# Minibinder variants against a DUF192 domain-containing protein

The target is a DUF192 domain-containing protein from a Chloroflexota bacterium.

Target sequence: MLGSCSDGDSTATGSSPGAGTGTPGATLSTSVVTFRSGAGQPVALNVEVADTAEKRARGLMLRTSLAEDDGMLFVFEGESKAGFYMKDTLIPLSIAFIDANGTIVDIQDMQPQTTDVHYSEKPYRYAVEANQGWYGKKGIVVGDKVEVPIDSQ

Starting minibinder: MVKKIEKELEKYSEEELVEIALEAAEKFGRAGNADVFHDEFKGTSDEELLKKLRKQIALIAATDDEDEEIKVYVHFADLIASELERRMEAR

A model of the two together, with the target as the first chain:
């Protein structure tokens, strides 16, 4: 009898899930990328993984900070020539472009909130963003090898 | 609400959806180099791109202009719309 309206479950449900809060990929996978520079010690970067077009497009947009040894790994399904730009990205970053063999083919600094497009000198399969200056501080250069998490396929 | 809007957008043509997204991109100051992202959608069908675009437009419609998150939705919508526009021109 009474269950008509009222069980109001209807009213409770109208506002519940995700409205306005939603960030797709709020549960981004995390992993570790390991850089190997010549004879030096391996260097680790803790990364969030962007392995879909939507996650890659979001990137690090709107982040106000990034811990010193944190970054983002961009995984492409195949060889890519896509450029990167920093519109609506608020922190200074450096990007390493990495080919399918795990070799760094280009490293560039990127200034926040700019629309200049940063293209790799060579086709790449992965890109890794870190705080600007991180590669220099760690002694990582073009030609170094990178161990990328294996489930990138 | 977002899913309801997304479903209503199924009635719109490809051309209308692209136009809506590009107008939103103009409003929020697009980079102007959307061509550089066409590799992102290699192997993705027009129908799958349209599905993604309807979702982003629905998110844009459901998000206050002052909420910075709208910029993320507009950015991805712009990339999708630009790719679809390129494909339409190539047909």
């Amino acid at each position: 009898m009474l269950g008509s309206c009222s069980d109001g479950d209807s009213t409770a449900t109208g506002s519940s899930p995700g409205a306005g809060t939603g960030t797709p990929g709020a549960t981004l996978s995390t992993s570790v990328v390991t850089f190997r520079s010549g004879a030096g010690q391996p260097v680790a970067l803790n990364v969030e993984v962007a392995d879909t077009a939507e996650k890659r497009a979001r990137g690090l947009m709107l982040r106000t900070s990034l811990a010193e040894d944190d970054g983002m790994l961009f995984v492409f399904e195949g060889e890519s020539k896509a450029g990167f730009y920093m519109k609506d990205t608020l922190i200074p970053l450096s990007i390493a472009f990495i080919d399918a063999n795990g070799t760094i083919v280009d490293i560039q600094d990127m200034q926040p909130q700019t629309t200049d497009v940063h293209y790799s000198e060579k086709p790449y399969r992965y890109a890794v963003e870190a705080n600007q200056g991180w590669y220099g501080k760690k002694g990582i250069v073009v030609g170094d090898k990178v161990e990328v998490p294996i489930d990138s396929q | 609400m977002v899913k309801k809007i997304e479903k209503e957008l199924e009635k719109y043509s490809e051309e209308e959806l692209v136009e809506i997204a590009l107008e939103a991109a103009e409003k929020f100051g697009r980079a102007g180099n959307a061509d550089v992202f066409h590799d992102e959608f290699k192997g993705t069908s027009d129908e799958e791109l349209l599905k993604k675009l309807r979702k982003q437009i629905a998110l844009i419609a459901a998000t206050d202009d002052e909420d910075e998150e709208i910029k993320v939705y507009v950015h991805f919508a712009d990339l999708i719309a630009s790719e679809l526009e390129r494909r339409m021109e190539a047909r």

All structures and binding outcomes here are computed, not measured.

## A31M

Swapping in A31M is predicted to weaken binding. In a binder loop, A31 rests against target Y85. Methionine keeps that contact and reaches target T115, while binder V36 loses its packing on target Y119. The longer side chain may disturb the neighboring fit more than its reach is worth. The starting design remains the baseline.

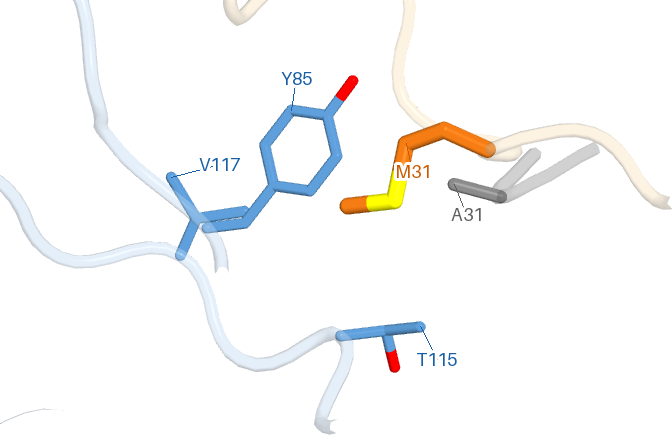
A31M near target Y85, T115 and V117, with the old binder laid onto the new pose, the old side chain gray, the new one orange and target residues blue. The close-ups each come from a single predicted structure, whose polar contacts are dashed; the discussion ignores those that don't recur across predictions.

## K71H

Against the baseline, K71H is predicted to give a poorer binder. K71, in the binder's fifth helix, packs against target D88 and forms a salt bridge with it. Histidine, shorter and mostly neutral, keeps only the packing. The pose shifts and binder E40 gains contact with target A53, but this apparently does not repay the lost charge pair. K71 stays.

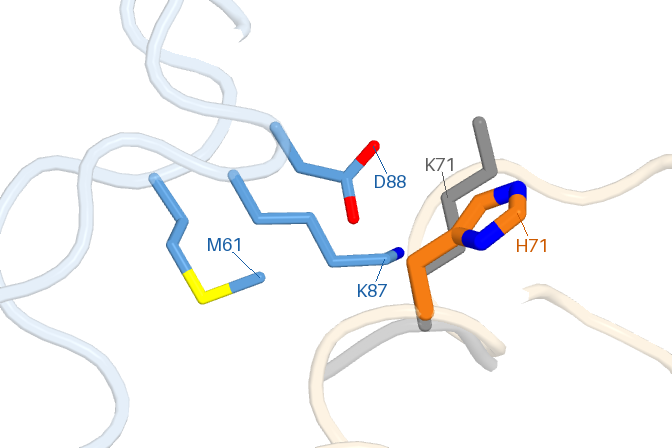
K71H with target M61, K87 and D88.

## D39L

The model suggests that D39L greatly hinders recognition of the target. The binder's loop residue D39 hydrogen-bonds to the backbone of target K81. Leucine can only lie against K81, and the binder moves, bringing its V36 onto target G83. A greasy side chain is probably a poor partner for an exposed backbone group. The swap is dropped.

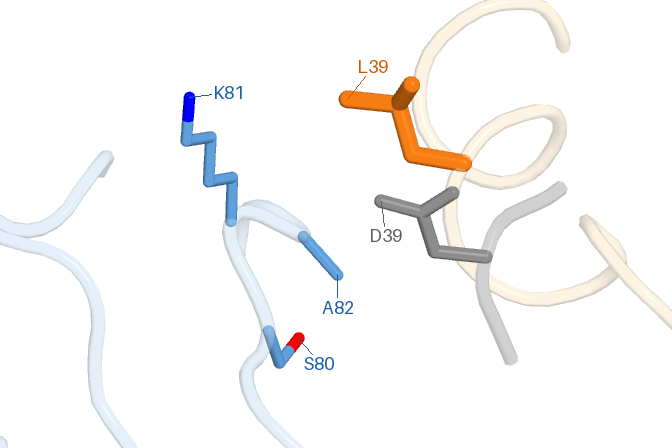
D39L beside target S80, K81 and A82.

## E69L

With E69L, the modelled complex appears less stable than the baseline. E69, in the binder's fifth helix, forms a salt bridge with target R58. Leucine cannot, and in a shifted pose it touches M1 and L2 at the target's N-terminus instead. Packing against a possibly mobile chain end seems a poor trade for pairing with a helical arginine. E69 is retained.

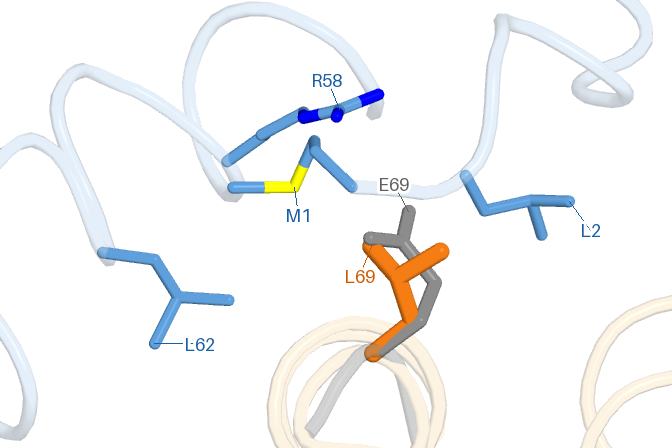
E69L with target M1, L2, R58 and L62, the old binder laid onto the new pose.

## R30Y

The prediction for R30Y reads: probably a better binder. In a binder loop, R30 only grazes target K87, which shares its positive charge. Tyrosine packs against K87 and hydrogen-bonds to target D88, although the pose shifts and binder A31 leaves target Y85. A neutral ring with a hydroxyl plausibly suits both the lysine's hydrocarbon stem and the acid next to it. R30Y enters the baseline.

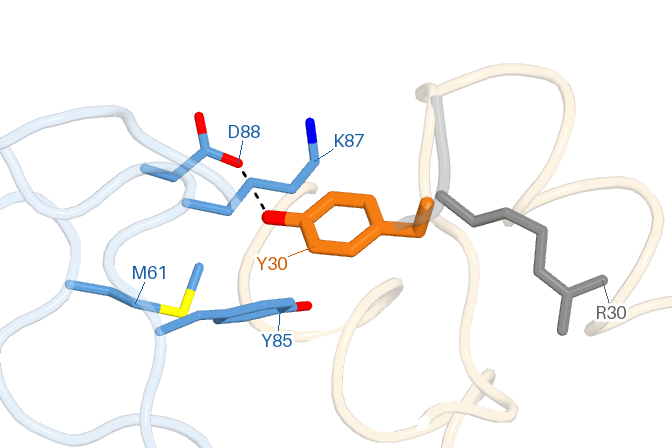
R30Y with target M61, Y85, K87 and D88, the old binder laid onto the new pose.

## F76M

Swapping in F76M leaves a much weaker binder in the prediction. Binder F76, in the fifth helix, covers A53, E54 and A57 on a target helix. Methionine keeps the first two but misses A57. As the pose moves, binder V72 loses target L62, and binder K55 loses a salt bridge to target E54. A flexible chain likely covers this alanine-rich surface less well than a broad ring. Phenylalanine stays.

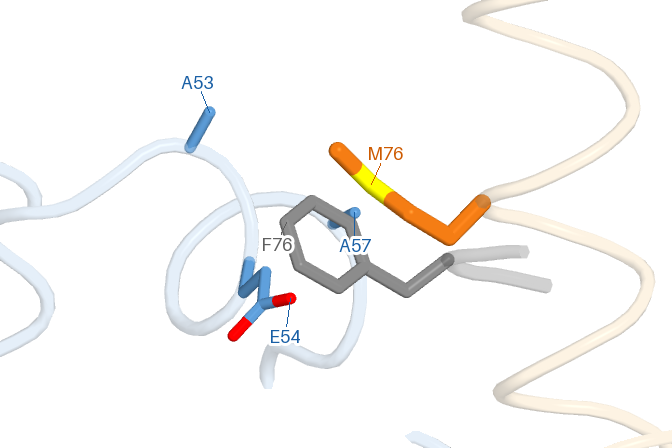
Binder F76M against target A53, E54 and A57.

## N33F

Relative to the baseline, N33F is predicted to improve binding. N33, in the binder's third helix, has no consistent target contact in the current pose. Phenylalanine packs against target Y85, K87 and T115, and the binder settles differently, with its V36 on target Y85 and its F41 on target A53.

There are costs: binder E68 approaches the like-charged target D88, binder K71 stops packing on D88, and binder K55 loses its salt bridge to target E54. Filling an underused patch with an aromatic ring seems to outweigh them. The baseline becomes R30Y/N33F.

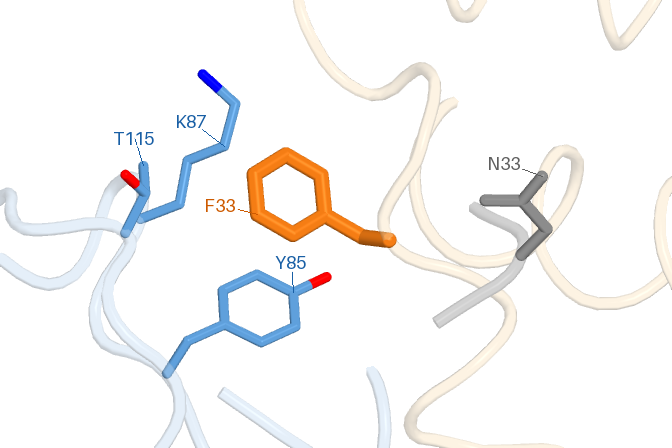
N33F with target Y85, K87 and T115, the old binder laid onto the new pose.

## E40A

According to the model, E40A hinders recognition. The binder's loop residue E40 forms a salt bridge with target R56. Alanine has neither the charge nor the reach, and in the shifted pose it merely brushes target A53 and R56. Losing the charge pair is the likely cost, and E40 is kept.

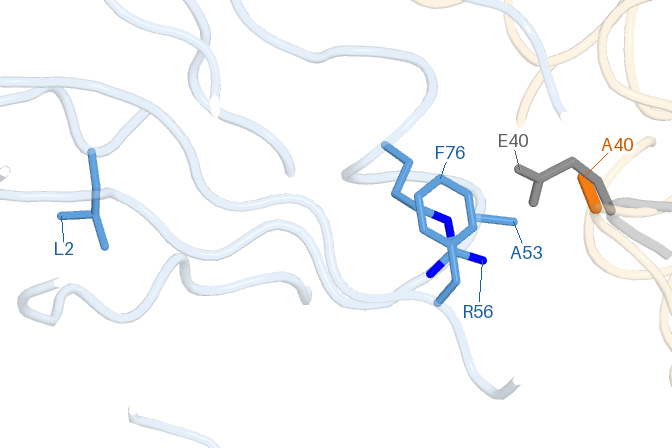
E40A with target L2, A53, R56 and F76.

## F76I

Carrying F76I, the complex is computed to be less stable than the baseline. Binder F76 now packs on target A53 and E54, whereas isoleucine reaches only E54. The pose shifts and binder H75 loses its hydrogen bond to target Y85, though binder E40 gains packing on target A53 and binder K52 pairs with target E54. As with methionine, being hydrophobic seems insufficient without the ring's breadth. The baseline is unchanged.

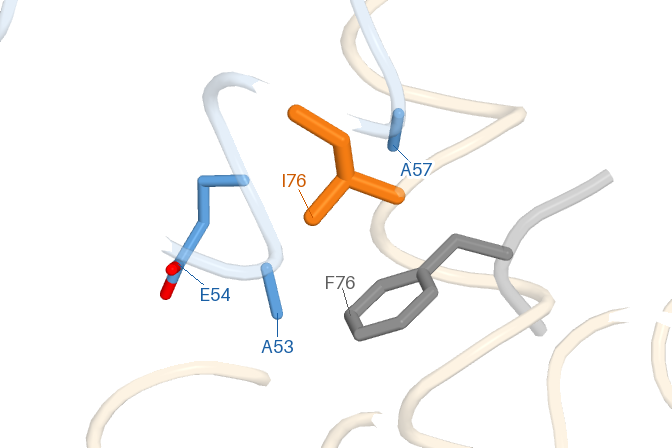
Binder F76I against target A53, E54 and A57.

## F33Q/V72S

For F33Q/V72S, the computed verdict is a much worse binder. At binder position 33, glutamine gives up the packing on target Y85, K87 and T115. In the fifth helix, binder V72 sits against target R58, M61 and L62, while serine offers just a hydrogen bond to R58.

Binder V36 and F41 also lose their packing on target Y85 and A53, respectively, although binder E68 moves away from target D88. Stripping two nonpolar patches probably explains the drop, but the share of each swap is unknown. Neither is kept.

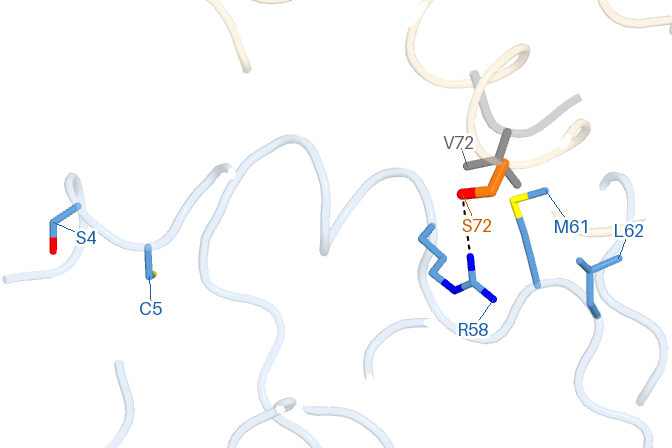
V72S with target S4, C5, R58, M61 and L62.

## E40W

Swapping in E40W is expected to weaken binding sharply. Tryptophan in this binder loop packs on target A53, R56, A57, F76 and A82 and makes a backbone hydrogen bond to R56, but the salt bridge is gone. Binder D39 gains hydrogen bonds to target S80 and the K81 backbone, and binder E68 moves clear of target D88. Meanwhile, binder F33 loses target K87 and binder V36 loses target Y85.

The many new contacts do not account for so large a drop. Together with E40A, the result suggests that the charge matters more here than added surface. E40 stays.

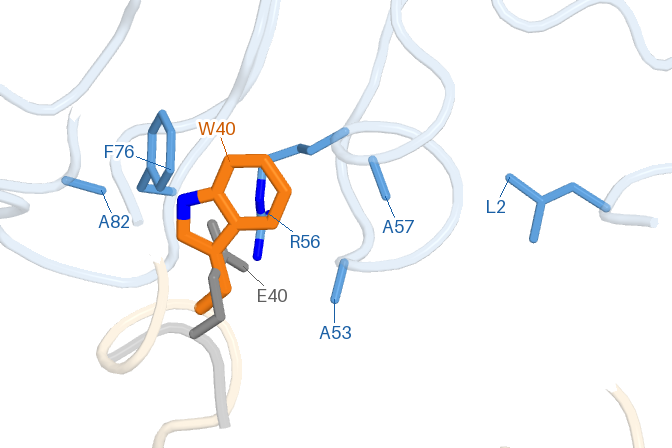
E40W with target L2, A53, R56, A57, F76 and A82.

## F76N

Against the baseline, F76N is predicted to give a far poorer binder. Binder F76 packs on target A53 and E54, but with asparagine the model finds no reliable binding arrangement, so new contacts cannot be read. A small polar group presumably cannot replace the ring, which fits the methionine and isoleucine results. The swap is discarded.

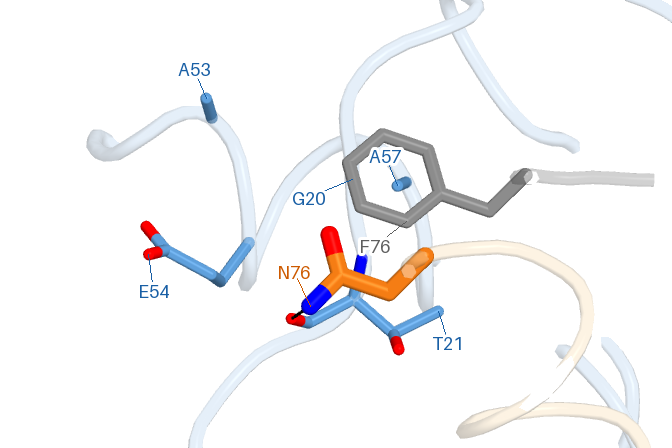
Binder F76N with target G20, T21, A53, E54 and A57.

## Y30V

The model indicates that Y30V strongly impairs recognition. Binder Y30 packs on target K87 and hydrogen-bonds to target D88. Valine, short and lacking a hydroxyl, scarcely reaches D88, and binder F41 also loses target A53. Since tyrosine outperforms both arginine and valine, this loop position seems to reward a ring and a polar tip together. Y30 remains.

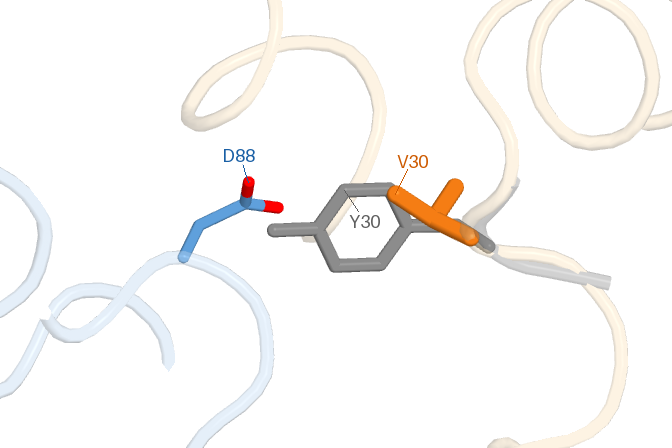
Y30V near target D88, the old binder laid onto the new pose.

## K55V

With K55V, the modelled complex appears about as stable as the baseline. In the binder's fourth helix, neither lysine nor valine holds a lasting contact with the target. Binder K71 regains packing on target D88, to no clear effect. Position 55 seems peripheral in this pose, and the baseline keeps K55.

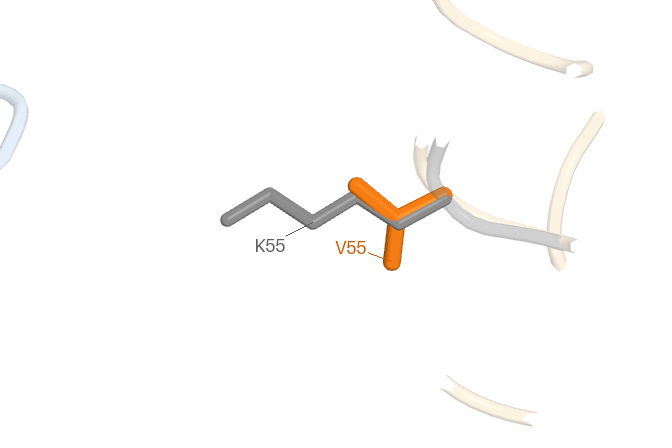
K55V, with the old binder laid onto the new pose and no target residue close enough to draw.

## V36A/E68P

The forecast for V36A/E68P is probably a better binder. In the binder's third helix, V36 makes a backbone-to-backbone hydrogen bond with target G83 and packs on target Y85 and V117. Alanine keeps that bond and the Y85 contact, trading V117 for packing on G83. In the fifth helix, proline preserves binder E68's packing on target L62 while removing a negative charge near target D88.

A snugger fit against glycine and relief of repulsion are both plausible, but neither swap is tested alone. Both join the baseline.

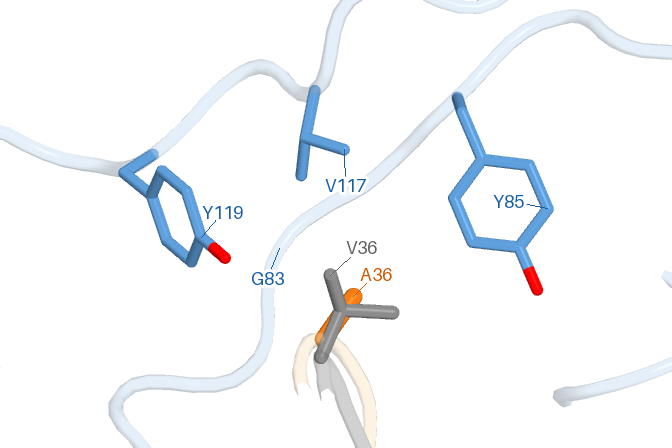
V36A with target G83, Y85, V117 and Y119.

## F33N/F41Y

Swapping in F33N/F41Y yields a weaker predicted binder. Binder N33 only skims target V117, where phenylalanine packed on target Y85, K87 and T115. In a binder loop, Y41 scarcely meets target A53, on which F41 rested. The pose shifts: binder A36 moves from target G83 to V117 and Y119, and binder F37 takes up G83.

The loss agrees with the earlier gain from N33F, though F41Y may contribute too. Both phenylalanines stay.

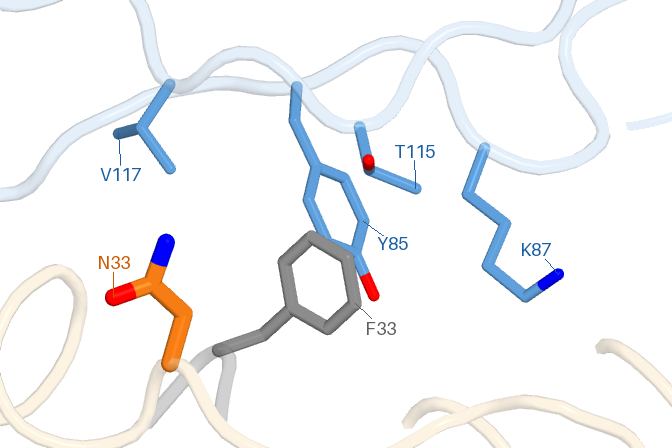
F33N with target Y85, K87, T115 and V117.

## K55R

Compared with the baseline, K55R is predicted to leave binding essentially unchanged. Binder K55 just grazes target E54, and arginine forms no persistent contact. As with valine, the side chain here seems to matter little. The swap is not adopted.

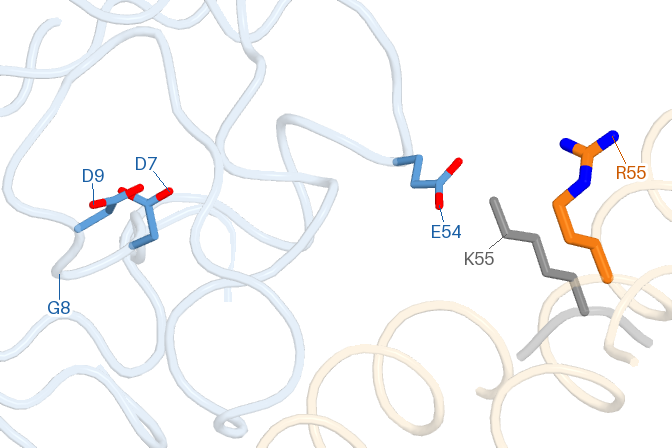
K55R with target D7, G8, D9 and E54.

## The resulting design

The best design carries R30Y/N33F/V36A/E68P. It is predicted to bind far better than the start, with a confidently modelled interface.

Final sequence: MVKKIEKELEKYSEEELVEIALEAAEKFGYAGFADAFHDEFKGTSDEELLKKLRKQIALIAATDDEDPEIKVYVHFADLIASELERRMEAR

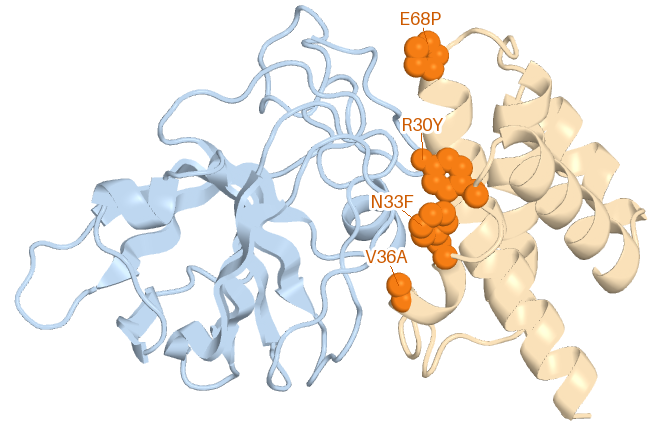
The whole final complex, with the target pale blue, the binder pale orange and side chains that differ from the start as orange spheres.

## What this target wants

The predictions favor aromatic side chains at three binder positions: tyrosine at 30 against target K87 and D88, phenylalanine at 33 across target Y85, K87 and T115, and phenylalanine at 76 on target A53 and E54. They also favor keeping three salt bridges, from binder E40, E69 and K71 to target R56, R58 and D88, respectively. Aspartate is preferred over leucine at binder position 39, although its hydrogen bond is not present in every pose.

Binder A36 against target G83 and Y85, and binder P68 against target L62, are favored as a pair. The model also places binder V72 on target R58 and M61, binder F41 on target A53, and binder F37 and H75 on target A57 and Y85, with H75 hydrogen-bonding to both. None of these is tested alone. Binder position 55 tolerates both valine and arginine.

The predictions disfavor replacing the three key rings with aliphatic or small polar side chains, enlarging binder A31 to methionine, and trading charge pairs for hydrophobic bulk, even when that bulk touches more of the target.